Designing a minibinder against a flavodoxin-like fold

A phenylalanine near the end of a β-strand marks this site, offering a partner both an aromatic ring and a backbone to pair with. Beside the strand lies a helix with a face of alanines, valine and leucine. The target is a flavodoxin-like fold domain-containing protein from Euteleosteomorpha, possibly just one domain of it, and the binder is a 64-residue miniprotein.

Target: MALLKFIFESLIVYAHQSSGSFNAAAKNAAVEVLTARGCTVEVSDLYAMSFKATATAEDIKGDLKNADNFCYLDDSKLAWEQGKLSDDITKEQAKLAEADLVIFQFPMYWFSVPGILKGWLDRVLTNGFAFSQEKPYSLETFKVRGQ

Starting binder: MKDDYINIVIIYLDENGNPYPYILYTDDSSEEYYASDGKIEFSSYEELWEKVLKKVFDDREEFK

Folding the sequences together gives this model.
């Protein structure tokens, strides 16, 4: 039945550097359970990927339209529309576009996400791509203990 | 050994692309998590994921 209509695709965005941690064990169990249910699973292991953590003008290919007045939110949205985002960002966006389920798994640092995961959110969830101005999983989604 | 807090945010997209976030977190224990609909107790991470995925899929009409 599941194979007749849709193959369920899952993306795990994993933000922990230790392979022997409880975070790693929880991630490995997620992969096992999802695979046993017939899901395909892709893992973005941000530390293993050395994923760039800072949102900078280097995320945009080619010359900036207005280099003296660079605005990351506006300029990255335009770059997404023009296909000019850096390859590391577009690869993650392709994973998101195919995913039916997205799991973010991380330790809490300073009452928030680790810096490498924050960088992933800032760079990959481009306004145009993630789309809409108000998303249910903006700051409130990742403010776990603030509830 | 011990680890930092484990935080899990699950985002489930319906057939129209609308997100349904499901948030899990723990303060200091590897044996219980808090979710939007209550505490989840488990004896293994496999059990945790089975319980969580059952809740996520049971809320999705096209998978019931």
């Amino acid at each position: 039945m599941a194979l007749l209509k849709f193959i369920f695709e899952s993306l795990i965005v994993y933000a922990h550097q230790s392979s022997g941690s409880f975070n790693a064990a929880a991630k490995n169990a997620a992969v096992e359970v999802l695979t046993a249910r017939g899901c395909t699973v892709e893992v973005s292991d941000l530390y293993a990927m050395s994923f760039k953590a800072t949102a900078t003008a280097e995320d945009i290919k080619g010359d900036l339209k207005n280099a003296d007045n660079f605005c990351y939110l506006d300029d990255s949205k335009l770059a997404w529309e023009q296909g000019k985002l850096s390859d590391d960002i577009t690869k993650e966006q392709a994973k998101l576009a195919e995913a039916d389920l997205v799991i973010f798994q991380f330790p809490m640092y300073w009452f928030s996400v680790p810096g490498i995961l924050k960088g992933w959110l800032d760079r990959v969830l481009t306004n145009g791509f993630a789309f809409s101005q108000e998303k249910p999983y903006s700051l409130e989604t990742f403010k776990v203990r603030g509830q | 050994m011990k680890d930092d807090y484990i935080n899990i945010v699950i985002i489930y997209l319906d057939e129209n692309g609308n997100p349904y976030p499901y948030i899990l977190y723990t303060d200091d224990s590897s044996e219980e998590y808090y979710a939007s609909d209550g505490k989840i107790e488990f004896s293994s991470y496999e059990e945790l994921w089975e319980k969580v995925l059952k809740k996520v899929f049971d809320d999705r009409e096209e998978f019931k």

All the structures here are predictions, and every effect on binding is judged from those computed complexes, not from experiment.

At the start, the binder's first strand pairs with the target's, Asn7, Val9 and Ile11 making backbone hydrogen bonds to target Phe106, Phe104 and Val102. The binder's helix lays Tyr45, Trp49 and Leu53 along the target helix from Ala25 to Arg37. Each mutant is made from, and compared with, the best design so far, the working design. Substitutions always refer to the binder.

1. There is reason to expect that L53P weakens binding. Leu53, in the binder's helix, rests against target Leu34 and Arg37, whereas the mutant cannot be placed reliably. Proline lacks a backbone NH and has less reach than leucine, so it probably disturbs both the helix and its packing.

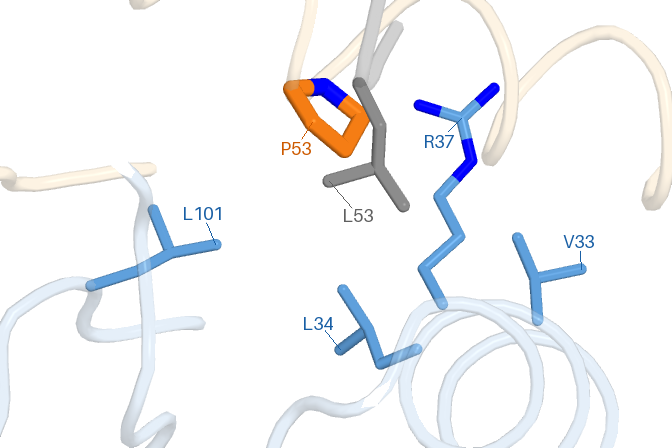
L53P beside target Val33, Leu34, Arg37 and Leu101, with the old side chain gray, the new one orange and the target blue. Each close-up shows one of several predicted models, with close polar atoms joined by dashes; the discussion ignores those that don't recur across predictions.

2. With P19K, the modelled complex seems about as tightly bound. Pro19, in the binder's second strand, sits against target Pro136; the lysine only grazes target Phe142. The binder shifts, gaining a contact with target Phe8 and losing those with Phe106 through Val9 and with Val144. The proline contact appears dispensable, but the substitution is not kept.

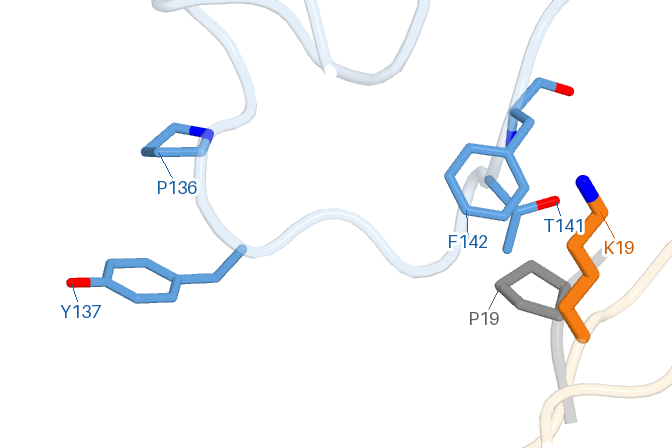
P19K with target Pro136, Tyr137, Thr141 and Phe142.

3. Y5G, I10R and Y45S together may make the binder less potent, by prediction. They remove loop packing on target Met108 and Arg145, put a charge into the strand where it meets target Leu101, and take the ring off target Ala25 and Ala26. No dependable complex emerges, and any of the three could be responsible.

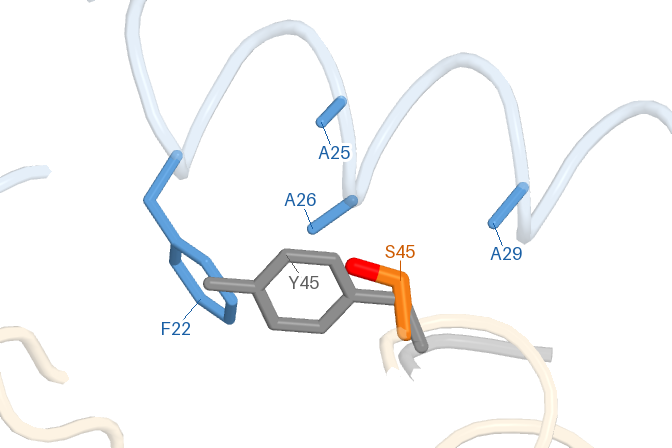
Y45S with target Phe22, Ala25, Ala26 and Ala29.

4. In simulations, the P19R mutant binds about as favorably as the working design. Arginine gives up target Pro136 and just brushes Tyr137 and Thr141, while binder Ile23 and Tyr25 again leave target Val144. Two long, basic side chains have now made little difference, suggesting that position 19 is peripheral. Proline stays.

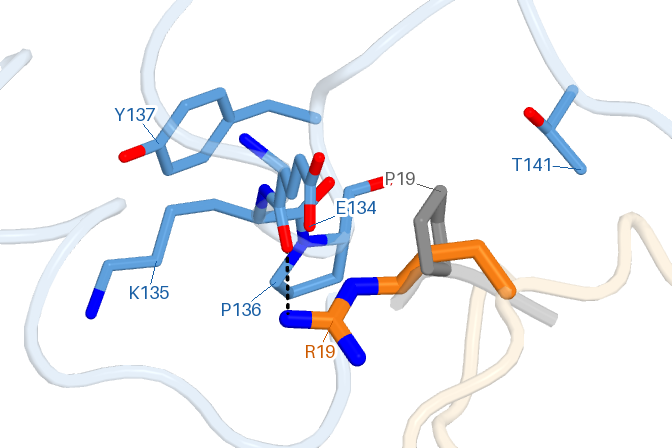
P19R with target Glu134, Lys135, Pro136, Tyr137 and Thr141.

5. N7E is expected to strengthen binding. In the first strand, glutamate keeps the asparagine's backbone bond to target Phe106 and its packing on Phe106 and Met108. The binder shifts and its second strand releases target Val144, but the contacts do not explain the gain. This mutant becomes the working design.

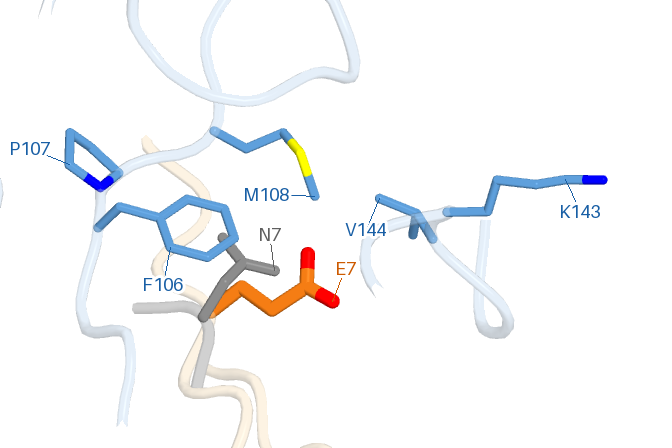
N7E with target Phe106, Pro107, Met108, Lys143 and Val144.

6. With I8E, Y45F and E50D, the complex seems more loosely bound, and its predicted arrangement is uncertain. Ile8 in the strand had lain against target Gln105; in the helix, Tyr45 covered target Phe22, Ala25 and Ala26, and Glu50 touched Val33. A charge in the paired strand or the poorer helix former aspartate could be costly, but the effects cannot be separated.

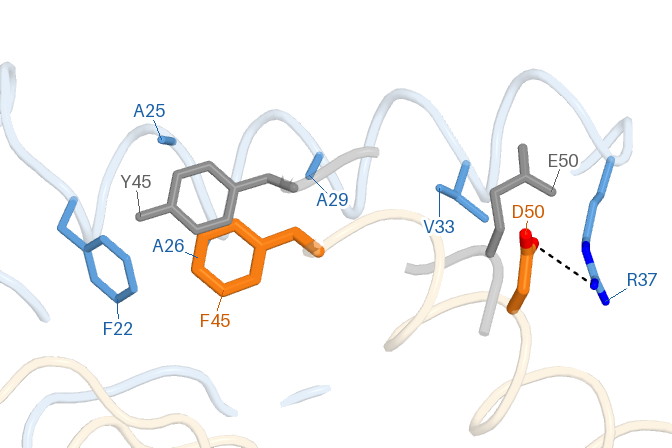
Y45F and E50D with target Phe22, Ala25, Ala26, Ala29, Val33 and Arg37.

7. L13R, Y45F and W49L may lower predicted potency, and leave no trustworthy model of the complex. Leu13 had paired with target Asp100 and packed on Lys135 and Tyr137. Trp49 had covered target Ala29, Ala30, Val33 and Ile103 while hydrogen bonding to the Ala26 backbone. Leucine can neither fill that space nor offer the indole NH, making it a likely, though unisolated, cause.

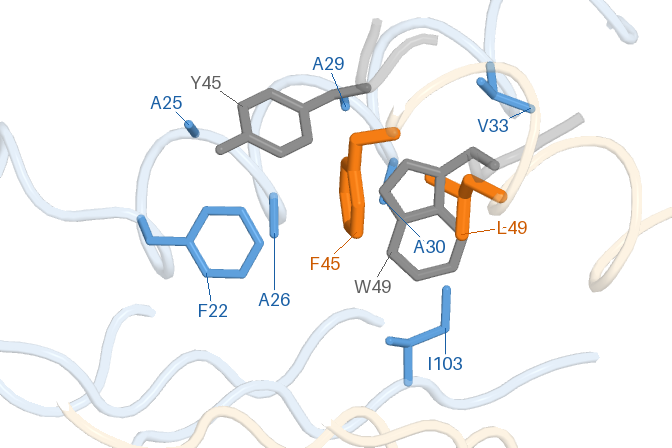
W49L and Y45F with target Phe22, Ala25, Ala26, Ala29, Ala30, Val33 and Ile103.

8. The mutant carrying I8N and L13M binds about as favorably in simulations, but it docks differently. Asn8 leaves target Gln105 and skims Val102, Phe104 and Tyr137. Met13 moves from target Asp100 to pair with Phe106 and Met108, packing on Phe22, Asn23 and Ala26. The tie therefore says little about either residue in the original arrangement, and neither is kept.

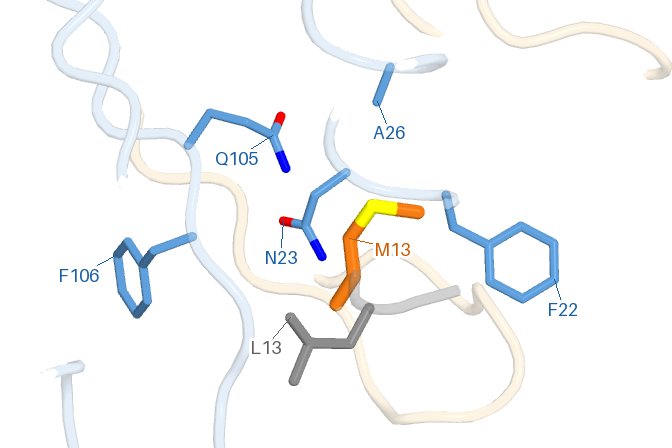
L13M with target Phe22, Asn23, Ala26, Gln105 and Phe106, the old binder laid onto the new pose.

9. There is reason to expect weaker binding from K2L, Y12E and Y45F. Position 2 has no lasting contact either way, Glu12 loses the tyrosine's light touch on target Asp100 and Leu101, and Phe45 keeps its helix contacts and adds target Ala29. The binder shifts and loses, among other contacts, its backbone bond to Asp100. Repulsion between that aspartate and Glu12 is one possible reason.

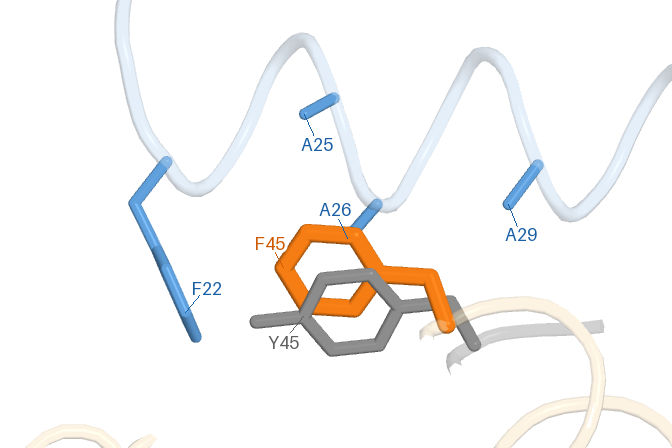
Y45F with target Phe22, Ala25, Ala26 and Ala29.

10. With Y45K, the complex seems looser, and the prediction no longer settles on a position for the binder. Here position 45 changes alone. A flat ring can cover target Phe22, Ala25 and Ala26, and a flexible, charged lysine is presumably a poor substitute on so nonpolar a patch.

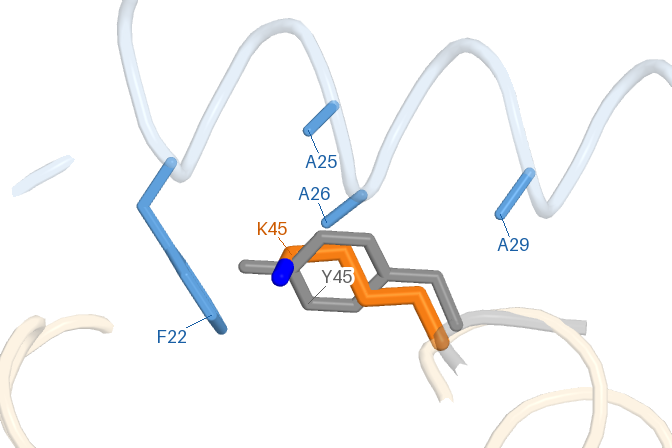
Y45K with target Phe22, Ala25, Ala26 and Ala29.

11. V9A with L13M may leave the binder less potent, according to the model. Ala9 still pairs with target Phe104 but no longer reaches Phe106 or Phe142, and Met13 holds none of the leucine's contacts. As the binder shifts, Tyr5 loses its backbone bond to target Met108, and Ile10 lifts off Leu101 and Ile103. The strand seems to loosen throughout, perhaps because alanine is small and a poorer strand former.

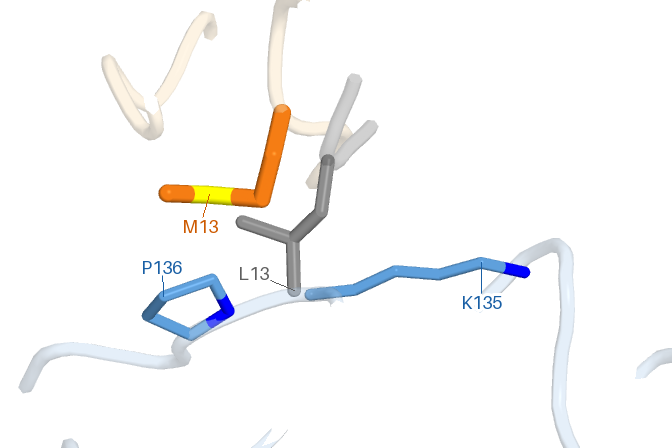
L13M with target Lys135 and Pro136, the old binder laid onto the new pose.

12. In simulations, E46F binds far less favorably and has no reliable docking position. Glu46, in the binder's helix, lies on target Ala29 and Val33, close to the like charge of Glu32. Removing that charge might look attractive, but a rigid ring may be hard to accommodate between the helices. The contacts alone do not explain so large a loss.

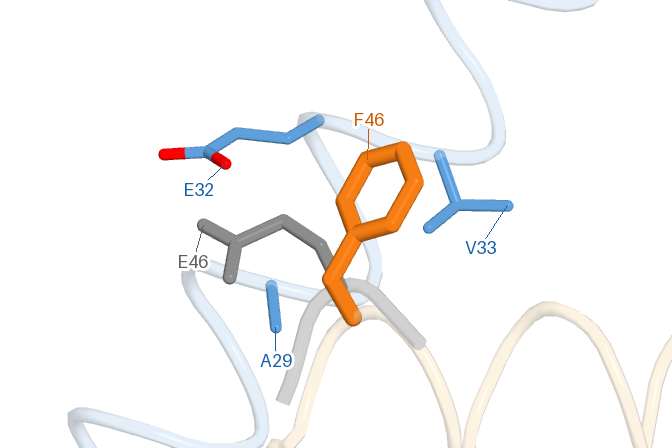
E46F with target Ala29, Glu32 and Val33.

13. E7F, V9I and L13N together are expected to strengthen binding. Phe7 retains the backbone bond to target Phe106 and sets a ring against Phe106 and Met108. Ile9 keeps its pairing with target Phe104 and contact with Phe106, though not Phe142, while Asn13 lets go of the target. After a shift, binder Tyr12 packs on target Leu101 and Leu53 on Val33. Better nonpolar packing is plausible, though no single substitution can be credited. All three enter the working design.

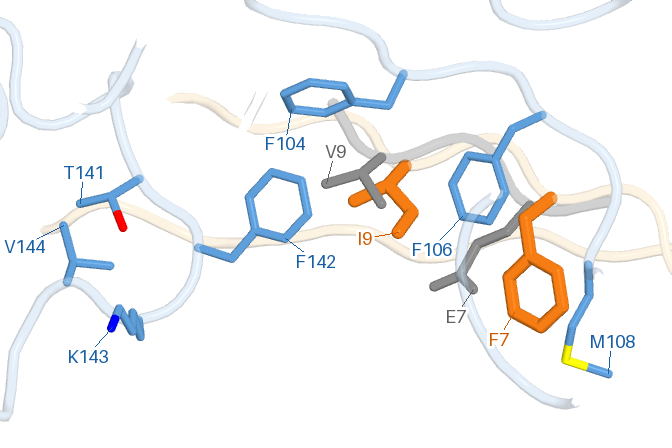
E7F and V9I with target Phe104, Phe106, Met108, Thr141, Phe142, Lys143 and Val144.

14. With I10V and R60I, the modelled complex seems more tightly bound. Val10 keeps the strand's contacts with target Leu101 and Ile103, and Ile60, in the helix, replaces arginine against target Phe8. A nonpolar side chain may suit that ring better, but the two effects are not separated. Both are carried forward, although binder Ile8 leaves target Gln105 and Phe63 leaves Phe8.

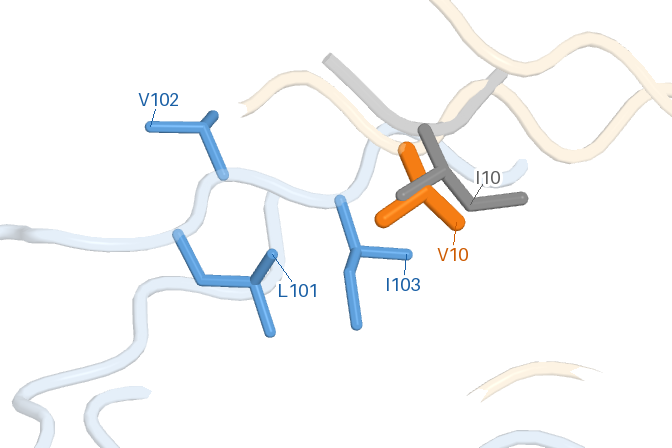
I10V with target Leu101, Val102 and Ile103.

15. E46Y and D58R, both in the helix, may reduce predicted potency. Tyr46 keeps the contact with target Val33 and adds Glu32, while position 58 stays clear of the target. Some packing appears elsewhere, but binder Glu50 loses its salt bridge to target Arg37. The result fits a poor tolerance for rings at 46, although D58R may contribute.

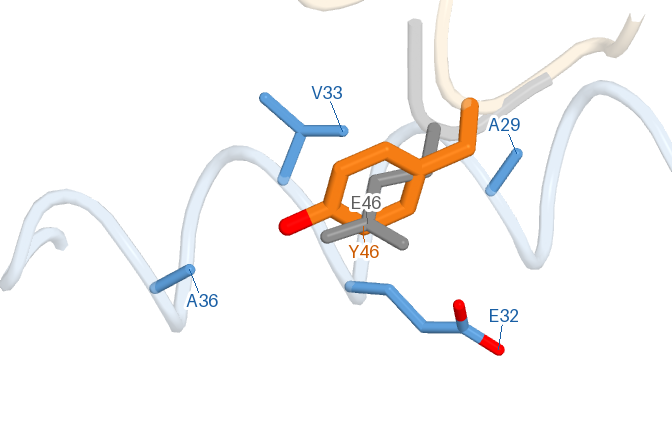
E46Y with target Ala29, Glu32, Val33 and Ala36.

16. The mutant with Y5H and F7M binds far less favorably in simulations. Both positions keep their backbone bonds, and Met7 still touches target Phe106 and Met108, but His5 loses the tyrosine's packing on Met108. Giving up two large rings may thin the cover over this patch, though such modest contact changes hardly account for the size of the drop.

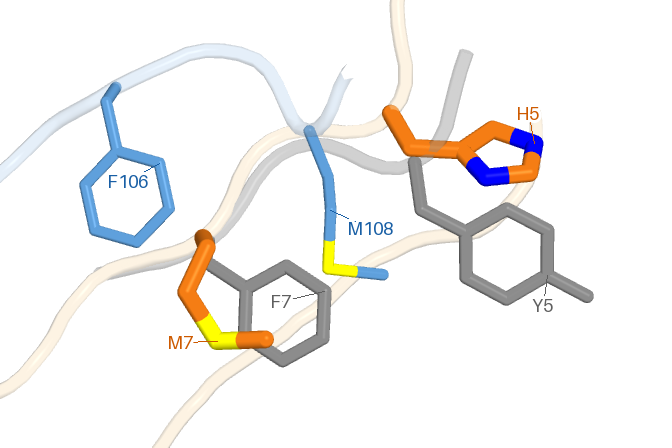
F7M and Y5H with target Phe106 and Met108.

17. There is reason to expect that T26V leaves binding about unchanged. Neither side chain at this second-strand position holds the target. Elsewhere, the first strand gains packing on target Gln105 and Phe104 while binder Tyr5 releases Met108, changes that may offset each other. Threonine stays.

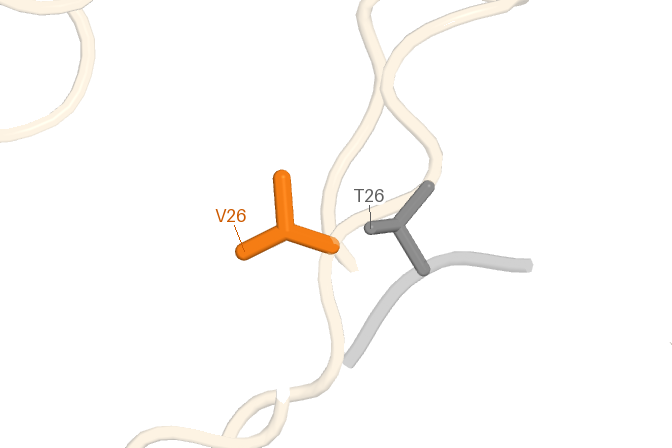
T26V, with no target residue close enough to be drawn.

18. With I6V, the predicted complex seems more tightly bound. Early in the first strand, Ile6 touches target His16 and Asn23; valine keeps His16 and exchanges Asn23 for Pro107. Still β-branched but one carbon smaller, it may fit more easily beside the proline. The substitution is kept.

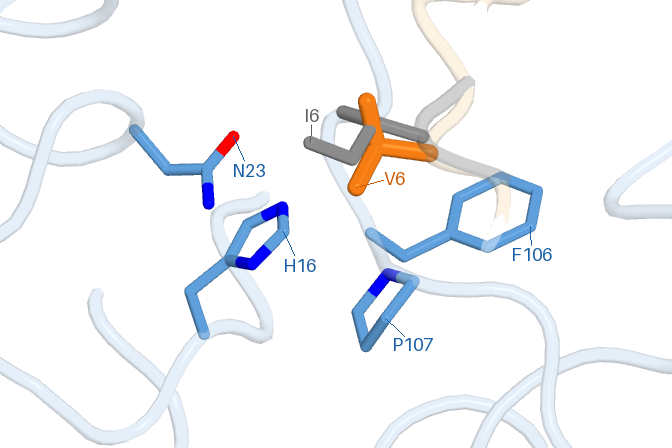
I6V with target His16, Asn23, Phe106 and Pro107.

The best design overall carries I6V, N7F, V9I, I10V, L13N and R60I. It is predicted to bind far better than the starting design, with a confidently modelled interface.

Final binder: MKDDYVFIIVIYNDENGNPYPYILYTDDSSEEYYASDGKIEFSSYEELWEKVLKKVFDDIEEFK

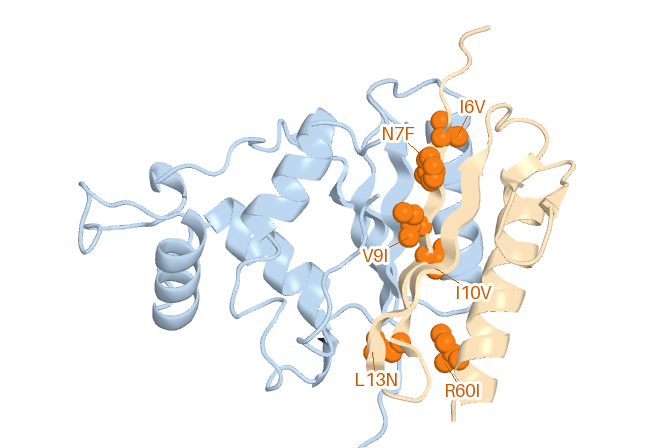
The whole final complex, with the target pale blue, the binder pale orange and the side chains that differ from the start as orange spheres.

The predictions favor a binder strand that pairs through positions 5, 7, 9 and 11 with target Met108, Phe106, Phe104 and Val102. They favor valine at 6 and, on evidence from combined substitutions, aromatic rings at 5 and 7 and β-branched nonpolar residues at 9 and 10. On the binder's helix, they favor Tyr45 and Trp49 over the target's alanines, glutamate at 46, Leu53 against target Val33, Leu34 and Arg37, and possibly isoleucine at 60 against target Phe8. Positions 19 and 26 appear tolerant. The predictions argue against proline at 53, lysine at 45 and rings at 46, and more tentatively against shrinking 9 or 49 or placing charges at 8, 10 or 12.